# Side-chain swaps at an antibody interface with an HNH motif protein

The site posed a mixed chemical problem. Its helices placed greasy side chains among polar and basic ones, while the adjoining loops and strand combined aromatic rings with asparagine amides. A binder had to cover the nonpolar surfaces without leaving polar groups short of partners.

The target was an HNH endonuclease signature motif containing protein from Paenibacillaceae, possibly a single domain of it, and the binder was an antibody Fv. Every structure and outcome here reflects a prediction model's reading of the interface rather than an experiment.

Target sequence: MVKRDRNKYYDENRRNKKAAAFYHSKEWISIRLTAMIRDNYLCQNCLDVKRFVNADVVDHTLPISLRWDLRLTLNNLRSLCHACHNAKTAEDKRRYE

Starting Fv: VH: QVQLQQSGADLVRPGASVKLSCTASGFNIRRYQMHWVKQRPEQGLEWIGRIFPVDGDTKYAPKFQDKATLTADTSSNTAYLQLSSLTSEDTAVYYCGRIGITDSWGQGTTLTVSS VL: DIVMTQSQKLMSTSVGDRVSITCKASQIVFHILAWYQQKPGQSPKPLIYLASNRHTGVPDRFTGSGSGTDFTLTINNVQSDDLADYFCLQLFNLPFTFGAGTKLELK

The predicted pose of the binder on its target:
């Protein structure tokens, strides 16, 4: 394992632990529910195409890996169903990698 | 104008069942969770449960789990509360509502259970 | 179940006064709390959502504050039209639960 590859692995593990701690935080639990209530518990991407589908998750429009400062910003949160969240996650990988 | 119109007052005998209705105008119930609340003069307000009309998903307060059944008909824009095995403890005013940021409440339905 | 306690059952006041109605949750509910006004023979009227936000049409003399477990509805410059019952509601955990209410009457 080259030195740069070891540092990438170590940094990724540190970021994963920070994200996991955030998603268990009281602050996240509160703002997630606020976003769900704002969104009427409906998937907002489905609603944009006039489909009424229950939301499963609250997604960060700009991922917390890019904008940690926006992790608790309501305008950076959207309620999505699993299908739309999976599609958005794949798009984020293409856009930001 | 957003409105929730509830069915009229009802007088029923113990042991019967009743189905109360709540018809929305000015909005589509598919866009909201619809809630039901019981009010008695000395016991205040009690949340019964809610339904998500788009797929029929329900949640109930434990004390109403075996008493209440929530349904909805999106084609008629109407939510329903069915109460079974009625007793005098079910005598109350029942409200339907959207609860959250854009609250709207029906006018209430008075149910009287009398022998 | 989260118990919502409104310790003041009845409050007497005068026009022009400032009144504070309290609500305490038995567990943390963050800011996921609403306030309602109810007059005799009427359905509950929404006043405050998410602890501190006024619903449309609610006069600015009504102010919600607090977070976590301790919440206050403050009415500044009380008017005769404010004679009513006031209830809090937590929307954080199922089952959703109301306070028992505080009746505000004028002297």
């Amino acid at each position: 394992m080259v030195k740069r590859d070891r540092n990438k692995y170590y940094d990724e593990n540190r970021r994963n632990k920070k994200a996991a701690a955030f998603y268990h935080s009281k602050e996240w639990i509160s703002i997630r529910l606020t976003a769900m209530i704002r969104d009427n518990y409906l998937c907002q991407n489905c609603l944009d195409v006039k489909r009424f589908v229950n939301a499963d998750v609250v997604d960060h429009t700009l991922p917390i890996s890019l904008r940690w400062d926006l992790r608790l910003t309501l305008n950076n949160l959207r309620s999505l169903c699993h299908a739309c969240h999976n599609a958005k996650t794949a798009e984020d990988k293409r856009r930001y990698e | 104008q957003v409105q929730l119109q509830q069915s009229g007052a009802d007088l029923v005998r113990p042991g019967a069942s009743v189905k109360l209705s709540c018809t929305a105008s000015g909005f589509n119930i598919r866009r909201y969770q619809m809630h039901w609340v019981k009010q008695r003069p000395e016991q205040g307000l009690e949340w019964i449960g809610r339904i998500f009309p788009v797929d029929g998903d329900t949640k109930y307060a434990p004390k109403f789990q075996d008493k209440a059944t929530l349904t909805a008909d999106t084609s008629s824009n109407t939510a329903y509360l069915q109460l079974s095995s009625l007793t005098s403890e079910d005598t109350a005013v029942y409200y339907c509502g959207r609860i959250g940021i854009t609250d709207s409440w029906g006018q209430g339905t008075t149910l009287t259970v009398s022998s | 179940d989260i118990v919502m306690t409104q310790s003041q059952k009845l409050m007497s006041t005068s026009v022009g006064d400032r009144v504070s109605i309290t609500c305490k949750a038995s567990q943390i509910v963050f800011h996921i709390l609403a306030w309602y006004q109810q007059k005799p023979g009427q359905s509950p009227k929404p006043l405050i959502y998410l602890a501190s936000n006024r619903h449309t049409g609610v006069p600015d003399r009504f102010t919600g504050s607090g977070s976590g477990t301790d919440f206050t509805l403050t009415i500044n410059n009380v008017q005769s039209d404010d004679l009513a019952d006031y209830f809090c509601l937590q929307l954080f955990n199922l089952p959703f639960t109301f306070g028992a209410g505080t009746k505000l009457e004028l002297k």

Binder residues are marked HC (heavy chain) or LC (light chain) and numbered sequentially along each chain. Each candidate was built on and compared with the reference, the best design up to that point.

## The target's helical face and loop patch

The first candidate swapped HC glycine 100 to serine and LC phenylalanine 30 to isoleucine. The glycine had grazed target Ile37, and the ring had rested on target Lys26 and Ser30. The pair scored far below the reference, and the model could not place it reliably. Crowding at the glycine or loss of the flat ring could each have been responsible.

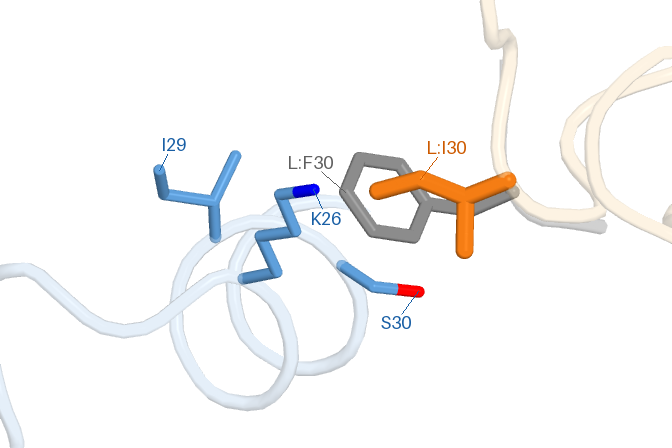
LC phenylalanine 30 to isoleucine, laid onto the earlier pose near target Lys26, Ile29 and Ser30, with the old side chain gray, the new one orange and target residues blue. These views use one predicted model apiece and draw its polar contacts as dashes; only those that persist from model to model count as bonds in the text.

Next came HC phenylalanine 52 to glutamine, LC phenylalanine 30 to histidine and LC leucine 50 to glutamine. HC Phe52 had lain against target Tyr41, Leu42 and Asn54, LC Phe30 against Lys26 and Ser30, and LC Leu50 just within reach of Thr34. By the model, this candidate was far less likely to bind. No dependable pose emerged, perhaps because three nonpolar side chains had become polar at once.

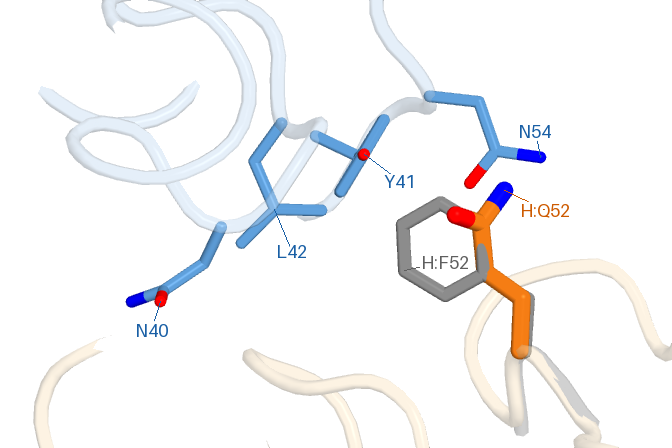
HC phenylalanine 52 to glutamine, laid onto the earlier pose beside target Asn40, Tyr41, Leu42 and Asn54.

## HC CDR3 and the surrounding loops

HC threonine 102 to glutamate altered a residue with no lasting target contact. The candidate scored about level with the reference and was not kept. The glutamate only brushed target Asn40, which suggested a peripheral position with room for a charge.

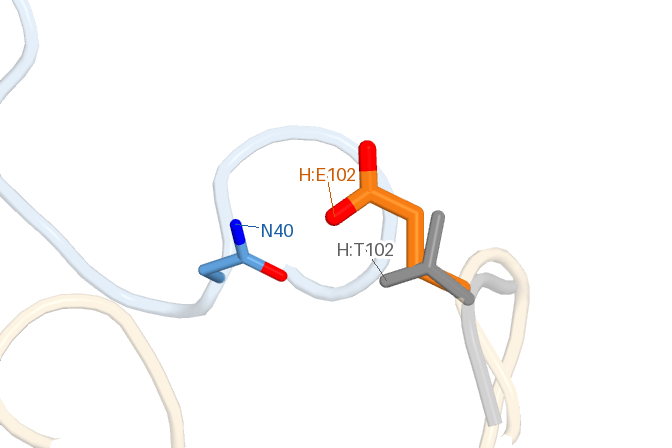
HC threonine 102 to glutamate near target Asn40.

HC glycine 100 to serine was then paired with HC isoleucine 101 to lysine. Beside the glycine's faint contact with target Ile37, the isoleucine had pressed against both Ile37 and Arg38. This candidate fell far below the reference, with its placement unresolved. Lysine may have put positive charge too near the target's Arg38, although the serine was an equally open suspect.

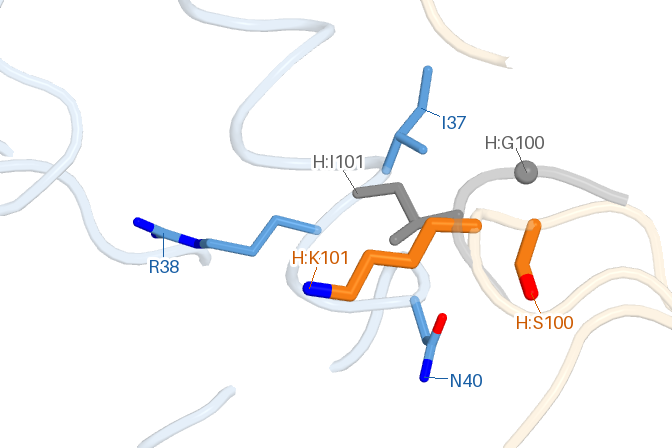
HC isoleucine 101 to lysine and glycine 100 to serine, with target Ile37, Arg38 and Asn40.

Another candidate combined HC arginine 30 to glutamine, HC valine 54 to leucine and LC phenylalanine 30 to threonine. Both HC residues had leaned on target Phe52, while the LC ring had covered target Lys26 and Ser30. Binding became far less likely, by the model, which settled on no pose. Disturbing both ends of the interface together left the cause unassigned.

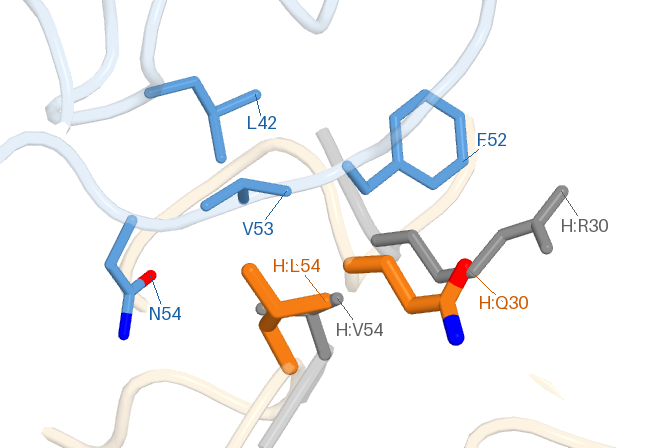
HC valine 54 to leucine and arginine 30 to glutamine, with target Leu42, Phe52, Val53 and Asn54.

## The CDR1 loops at target Ser30 and Asn40

LC histidine 31 to glutamate replaced a residue that had hydrogen-bonded to target Ser30 and Thr34 and also nestled against Ser30. The candidate scored much the same as the reference, which stayed in place. Glutamate retained only the bond to Ser30, so one polar link appeared to suffice.

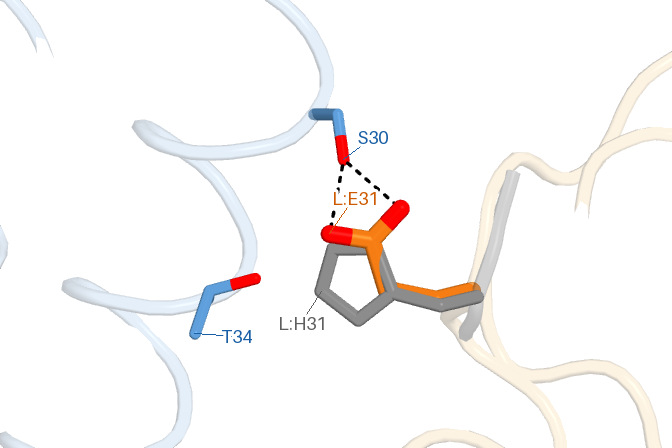
LC histidine 31 to glutamate facing target Ser30 and Thr34.

HC tyrosine 32 to serine changed the side chain lying against target Asn40. Alone, this swap scored far below the reference and left the binding mode uncertain. Serine offered a hydroxyl but little surface, implying that the ring's bulk had mattered, either against the target's amide or in supporting the binder's loop.

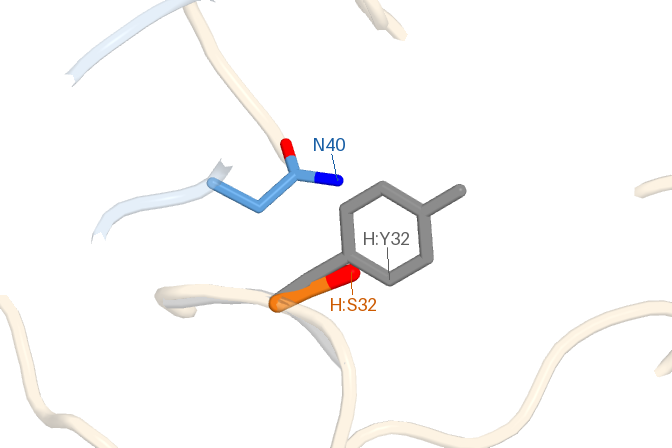
HC tyrosine 32 to serine beside target Asn40.

LC histidine 31 to leucine revisited the partner of target Ser30 and Thr34. The model judged this candidate far less likely to bind and found no convincing arrangement for it. Unlike histidine or glutamate, leucine's side chain cannot hydrogen-bond, and it probably left the two target hydroxyls poorly satisfied.

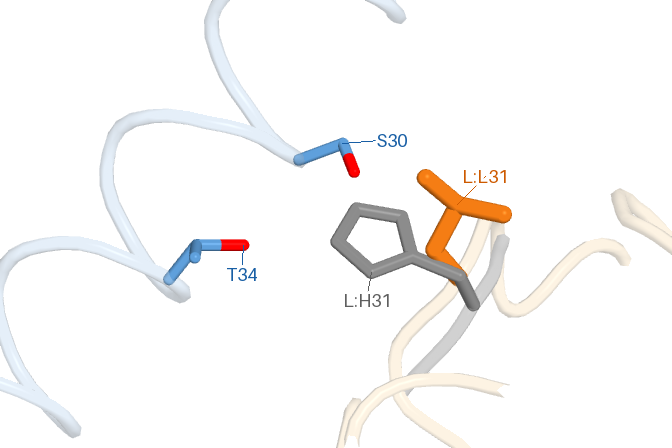
LC histidine 31 to leucine opposite target Ser30 and Thr34.

## Around target Asn54 and Ile37

HC aspartate 55 to glutamate lengthened a side chain that had hydrogen-bonded to target Asn54. The candidate scored above the reference and replaced it. Glutamate kept that bond, added one to the backbone of Asn54 and lay against the residue, plausibly helped by the reach of its extra methylene.

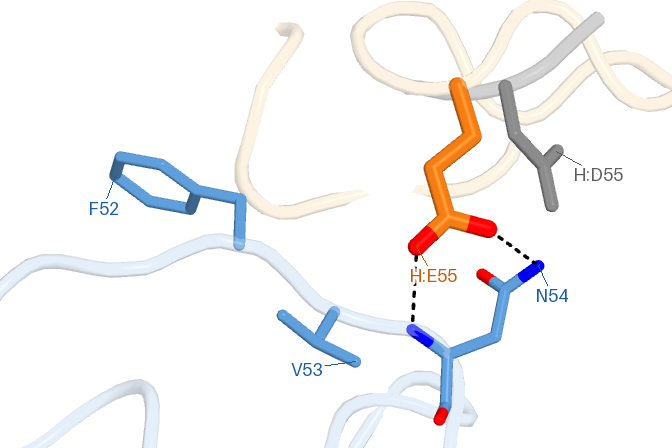
HC aspartate 55 to glutamate, with target Phe52, Val53 and Asn54.

HC arginine 50 to threonine came with HC isoleucine 101 to arginine. The former position had made no persistent target contact, whereas the isoleucine had covered target Ile37 and Arg38. Together they scored far below the reference, and no trustworthy pose remained. Repulsion from the target's Arg38 was again plausible, but HC Arg50 might also have had a structural role.

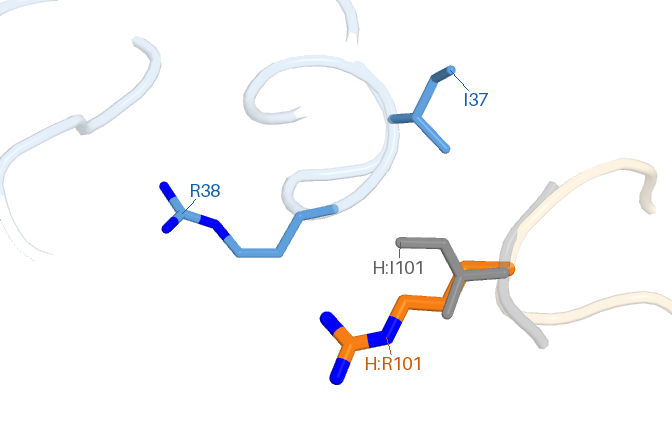
HC isoleucine 101 to arginine near target Ile37 and Arg38.

The next candidate joined HC glutamate 55 to serine with HC threonine 102 to glutamate. HC Glu55 had engaged target Asn54, including its backbone, while HC Thr102 had held no regular contact. By the model this design was more likely to bind, and it became the reference. The serine still hydrogen-bonded to Asn54, and HC Glu102 found no steady partner.

The contacts of these two residues did not explain the gain. The swap at HC 102 had been neutral earlier, which hinted at the serine, but that test had used a different background. In this reference, HC Asp57 also bonded to target Asn54, and the HC Arg31 backbone to target Asn40.

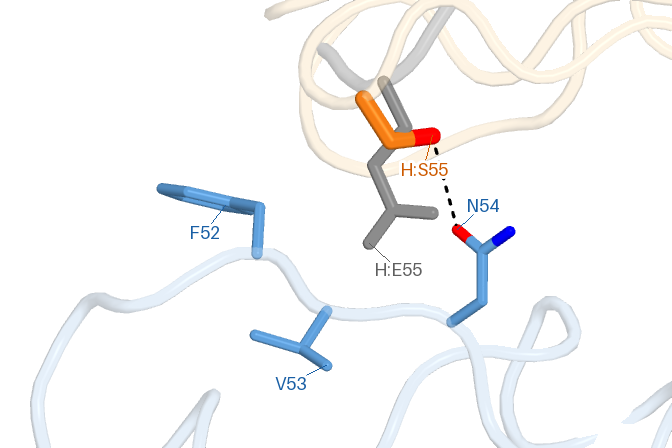
HC glutamate 55 to serine, with target Phe52, Val53 and Asn54.

HC glutamine 33 to histidine altered a residue resting on target Tyr41. It scored below the reference. Histidine kept that contact and hydrogen-bonded to target Asn54, but the bonds from HC Ser55 to Asn54 and from the HC Arg31 backbone to target Asn40 disappeared. HC Phe52 also left target Tyr41 and gained contact with target Phe52 and Val53. The stiffer ring seemed to win its bond at its neighbors' expense.

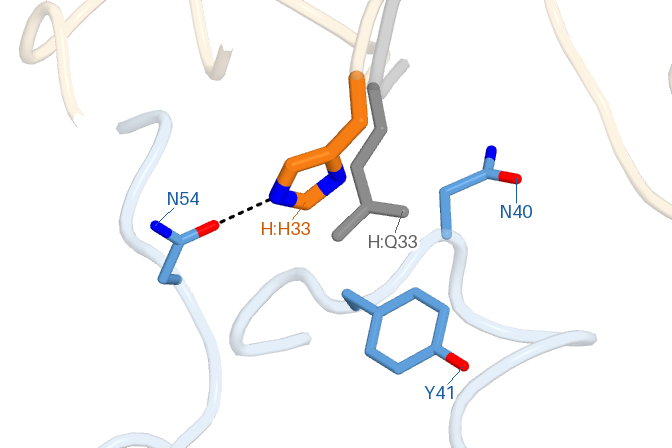
HC glutamine 33 to histidine among target Asn40, Tyr41 and Asn54.

HC serine 55 to asparagine, LC histidine 31 to phenylalanine and LC leucine 50 to tyrosine followed together. The serine had bonded to target Asn54, the histidine to Ser30 and Thr34, and the leucine had skimmed Thr34 and Ile37. This candidate was far less likely to bind, by the model, and could not be positioned with confidence. A nonpolar residue at LC 31 echoed the leucine result, though the other swaps may have contributed.

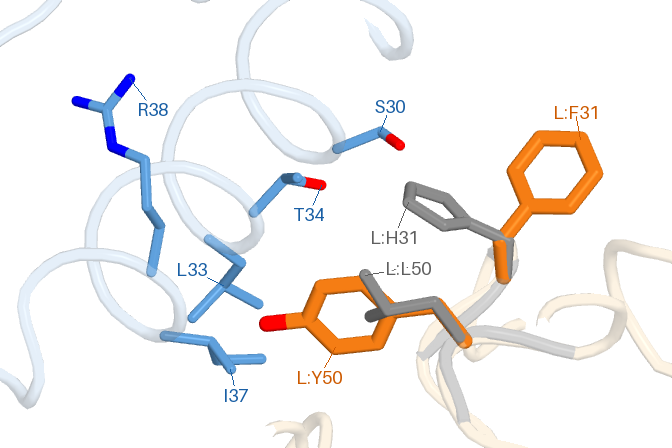
LC histidine 31 to phenylalanine and leucine 50 to tyrosine, laid onto the earlier pose along target Ser30, Leu33, Thr34, Ile37 and Arg38.

## The flanks at target Phe52 and Ile29

HC arginine 31 to histidine was combined with HC aspartate 57 to glutamate. The arginine had lain against target Phe52 and bonded through its backbone to Asn40, while the aspartate had bonded to Asn54. The candidate scored far below the reference, without a credible pose. Both swaps changed a side chain's reach, and either might have upset the fit.

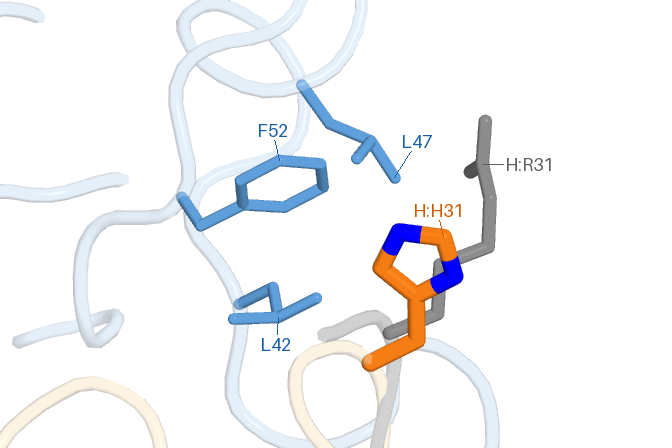
HC arginine 31 to histidine near target Leu42, Leu47 and Phe52.

A further candidate carried HC isoleucine 29 to phenylalanine, LC phenylalanine 30 to tyrosine and LC phenylalanine 92 to leucine. HC Ile29 had lacked stable target contact. LC Phe30 had covered target Lys26, Ile29 and Ser30, and LC Phe92 had covered Ile29 and Leu33. The combination ended far below the reference. The tyrosine preserved its position's contacts, but the leucine reached only Leu33, and HC Ser55 lost its bond to target Asn54. Thinner coverage of the helix may have hurt, as might the new HC ring, which still had no steady target contact.

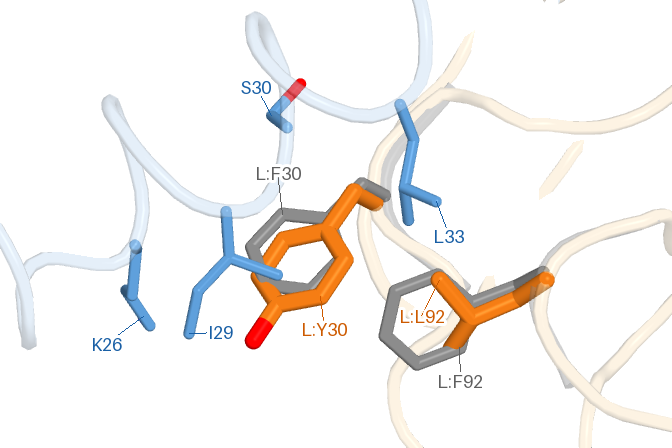
LC phenylalanine 30 to tyrosine and phenylalanine 92 to leucine, with target Lys26, Ile29, Ser30 and Leu33.

HC arginine 30 to phenylalanine, HC isoleucine 101 to phenylalanine and LC isoleucine 32 to valine were tested together. The old residues had met target Phe52, Ile37 with Arg38, and Leu33 with Ile37, respectively. The model rated the candidate less likely to bind, and the pose shifted. HC Phe30 only grazed target Leu47 and Lys50, HC Phe101 met Arg38 and Leu74, and LC Val32 kept both partners. Some contacts formed elsewhere, but HC Tyr32 left target Asn40, and HC Gln33 and Phe52 left target Tyr41. The new rings may have levered the binder off that loop.

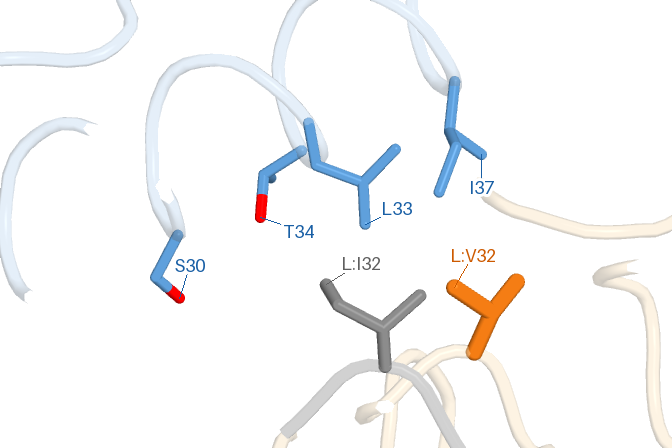
LC isoleucine 32 to valine, with target Ser30, Leu33, Thr34 and Ile37.

HC asparagine 28 to aspartate, HC tyrosine 32 to phenylalanine and LC asparagine 93 to glutamate made up another candidate. Only the tyrosine had held a steady contact, with target Asn40. This design scored above the reference and took its place. Phenylalanine stayed against Asn40, suggesting that the hydroxyl was dispensable. HC Asp28 lightly brushed target Phe52, and LC Glu93 had no consistent partner. Added negative charge might have suited this lysine- and arginine-rich target, but no swap could be credited individually.

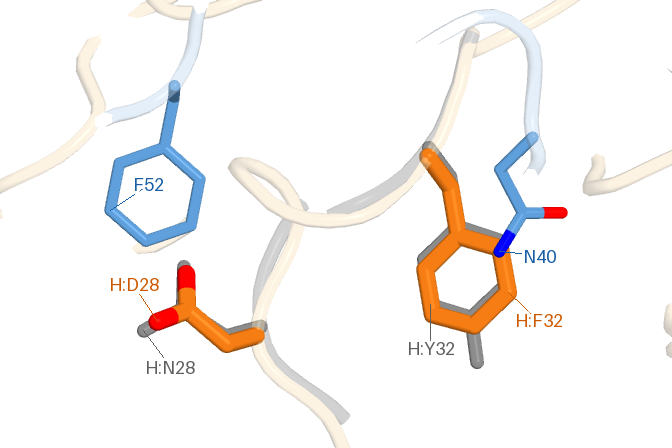
HC tyrosine 32 to phenylalanine and asparagine 28 to aspartate, with target Asn40 and Phe52.

## The whole interface

That last candidate was the best overall, scoring far above the starting Fv with a confidently predicted interface. It differed from the start by HC Asp28, Phe32, Ser55 and Glu102, and LC Glu93.

Final Fv: VH: QVQLQQSGADLVRPGASVKLSCTASGFDIRRFQMHWVKQRPEQGLEWIGRIFPVSGDTKYAPKFQDKATLTADTSSNTAYLQLSSLTSEDTAVYYCGRIGIEDSWGQGTTLTVSS VL: DIVMTQSQKLMSTSVGDRVSITCKASQIVFHILAWYQQKPGQSPKPLIYLASNRHTGVPDRFTGSGSGTDFTLTINNVQSDDLADYFCLQLFELPFTFGAGTKLELK

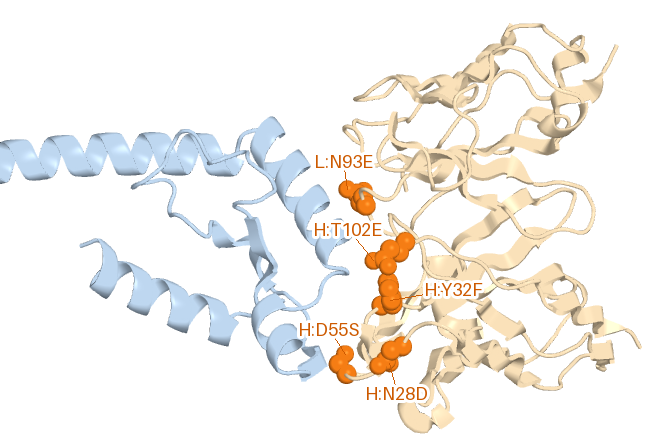
The final complex, with the target pale blue, the binder pale orange and side chains that differ from the start shown as orange spheres.

On the target's helical face, the predictions favored nonpolar coverage: rings at LC 30 and LC 92 around target Ile29, and isoleucines at LC 32 and HC 101 over target Leu33, Ile37 and Arg38. LC 31 needed a hydrogen-bonding side chain, histidine or glutamate, for target Ser30. On the loops and strand, they favored a ring at HC 32 against target Asn40, HC Gln33 and Phe52 against target Tyr41, and HC Arg30, Arg31 and Val54 around target Phe52. Target Asn54 was best served by the polar pair HC Ser55 and Asp57, and acidic residues were accepted at the rim.

The clearest swaps to avoid, each tested alone, were serine at HC 32, leucine at LC 31 and, less severely, histidine at HC 33. The predictions also disfavored candidates with positive charge at HC 101, serine at HC 100 or any replacement tried for LC Phe30, although those swaps always came with others.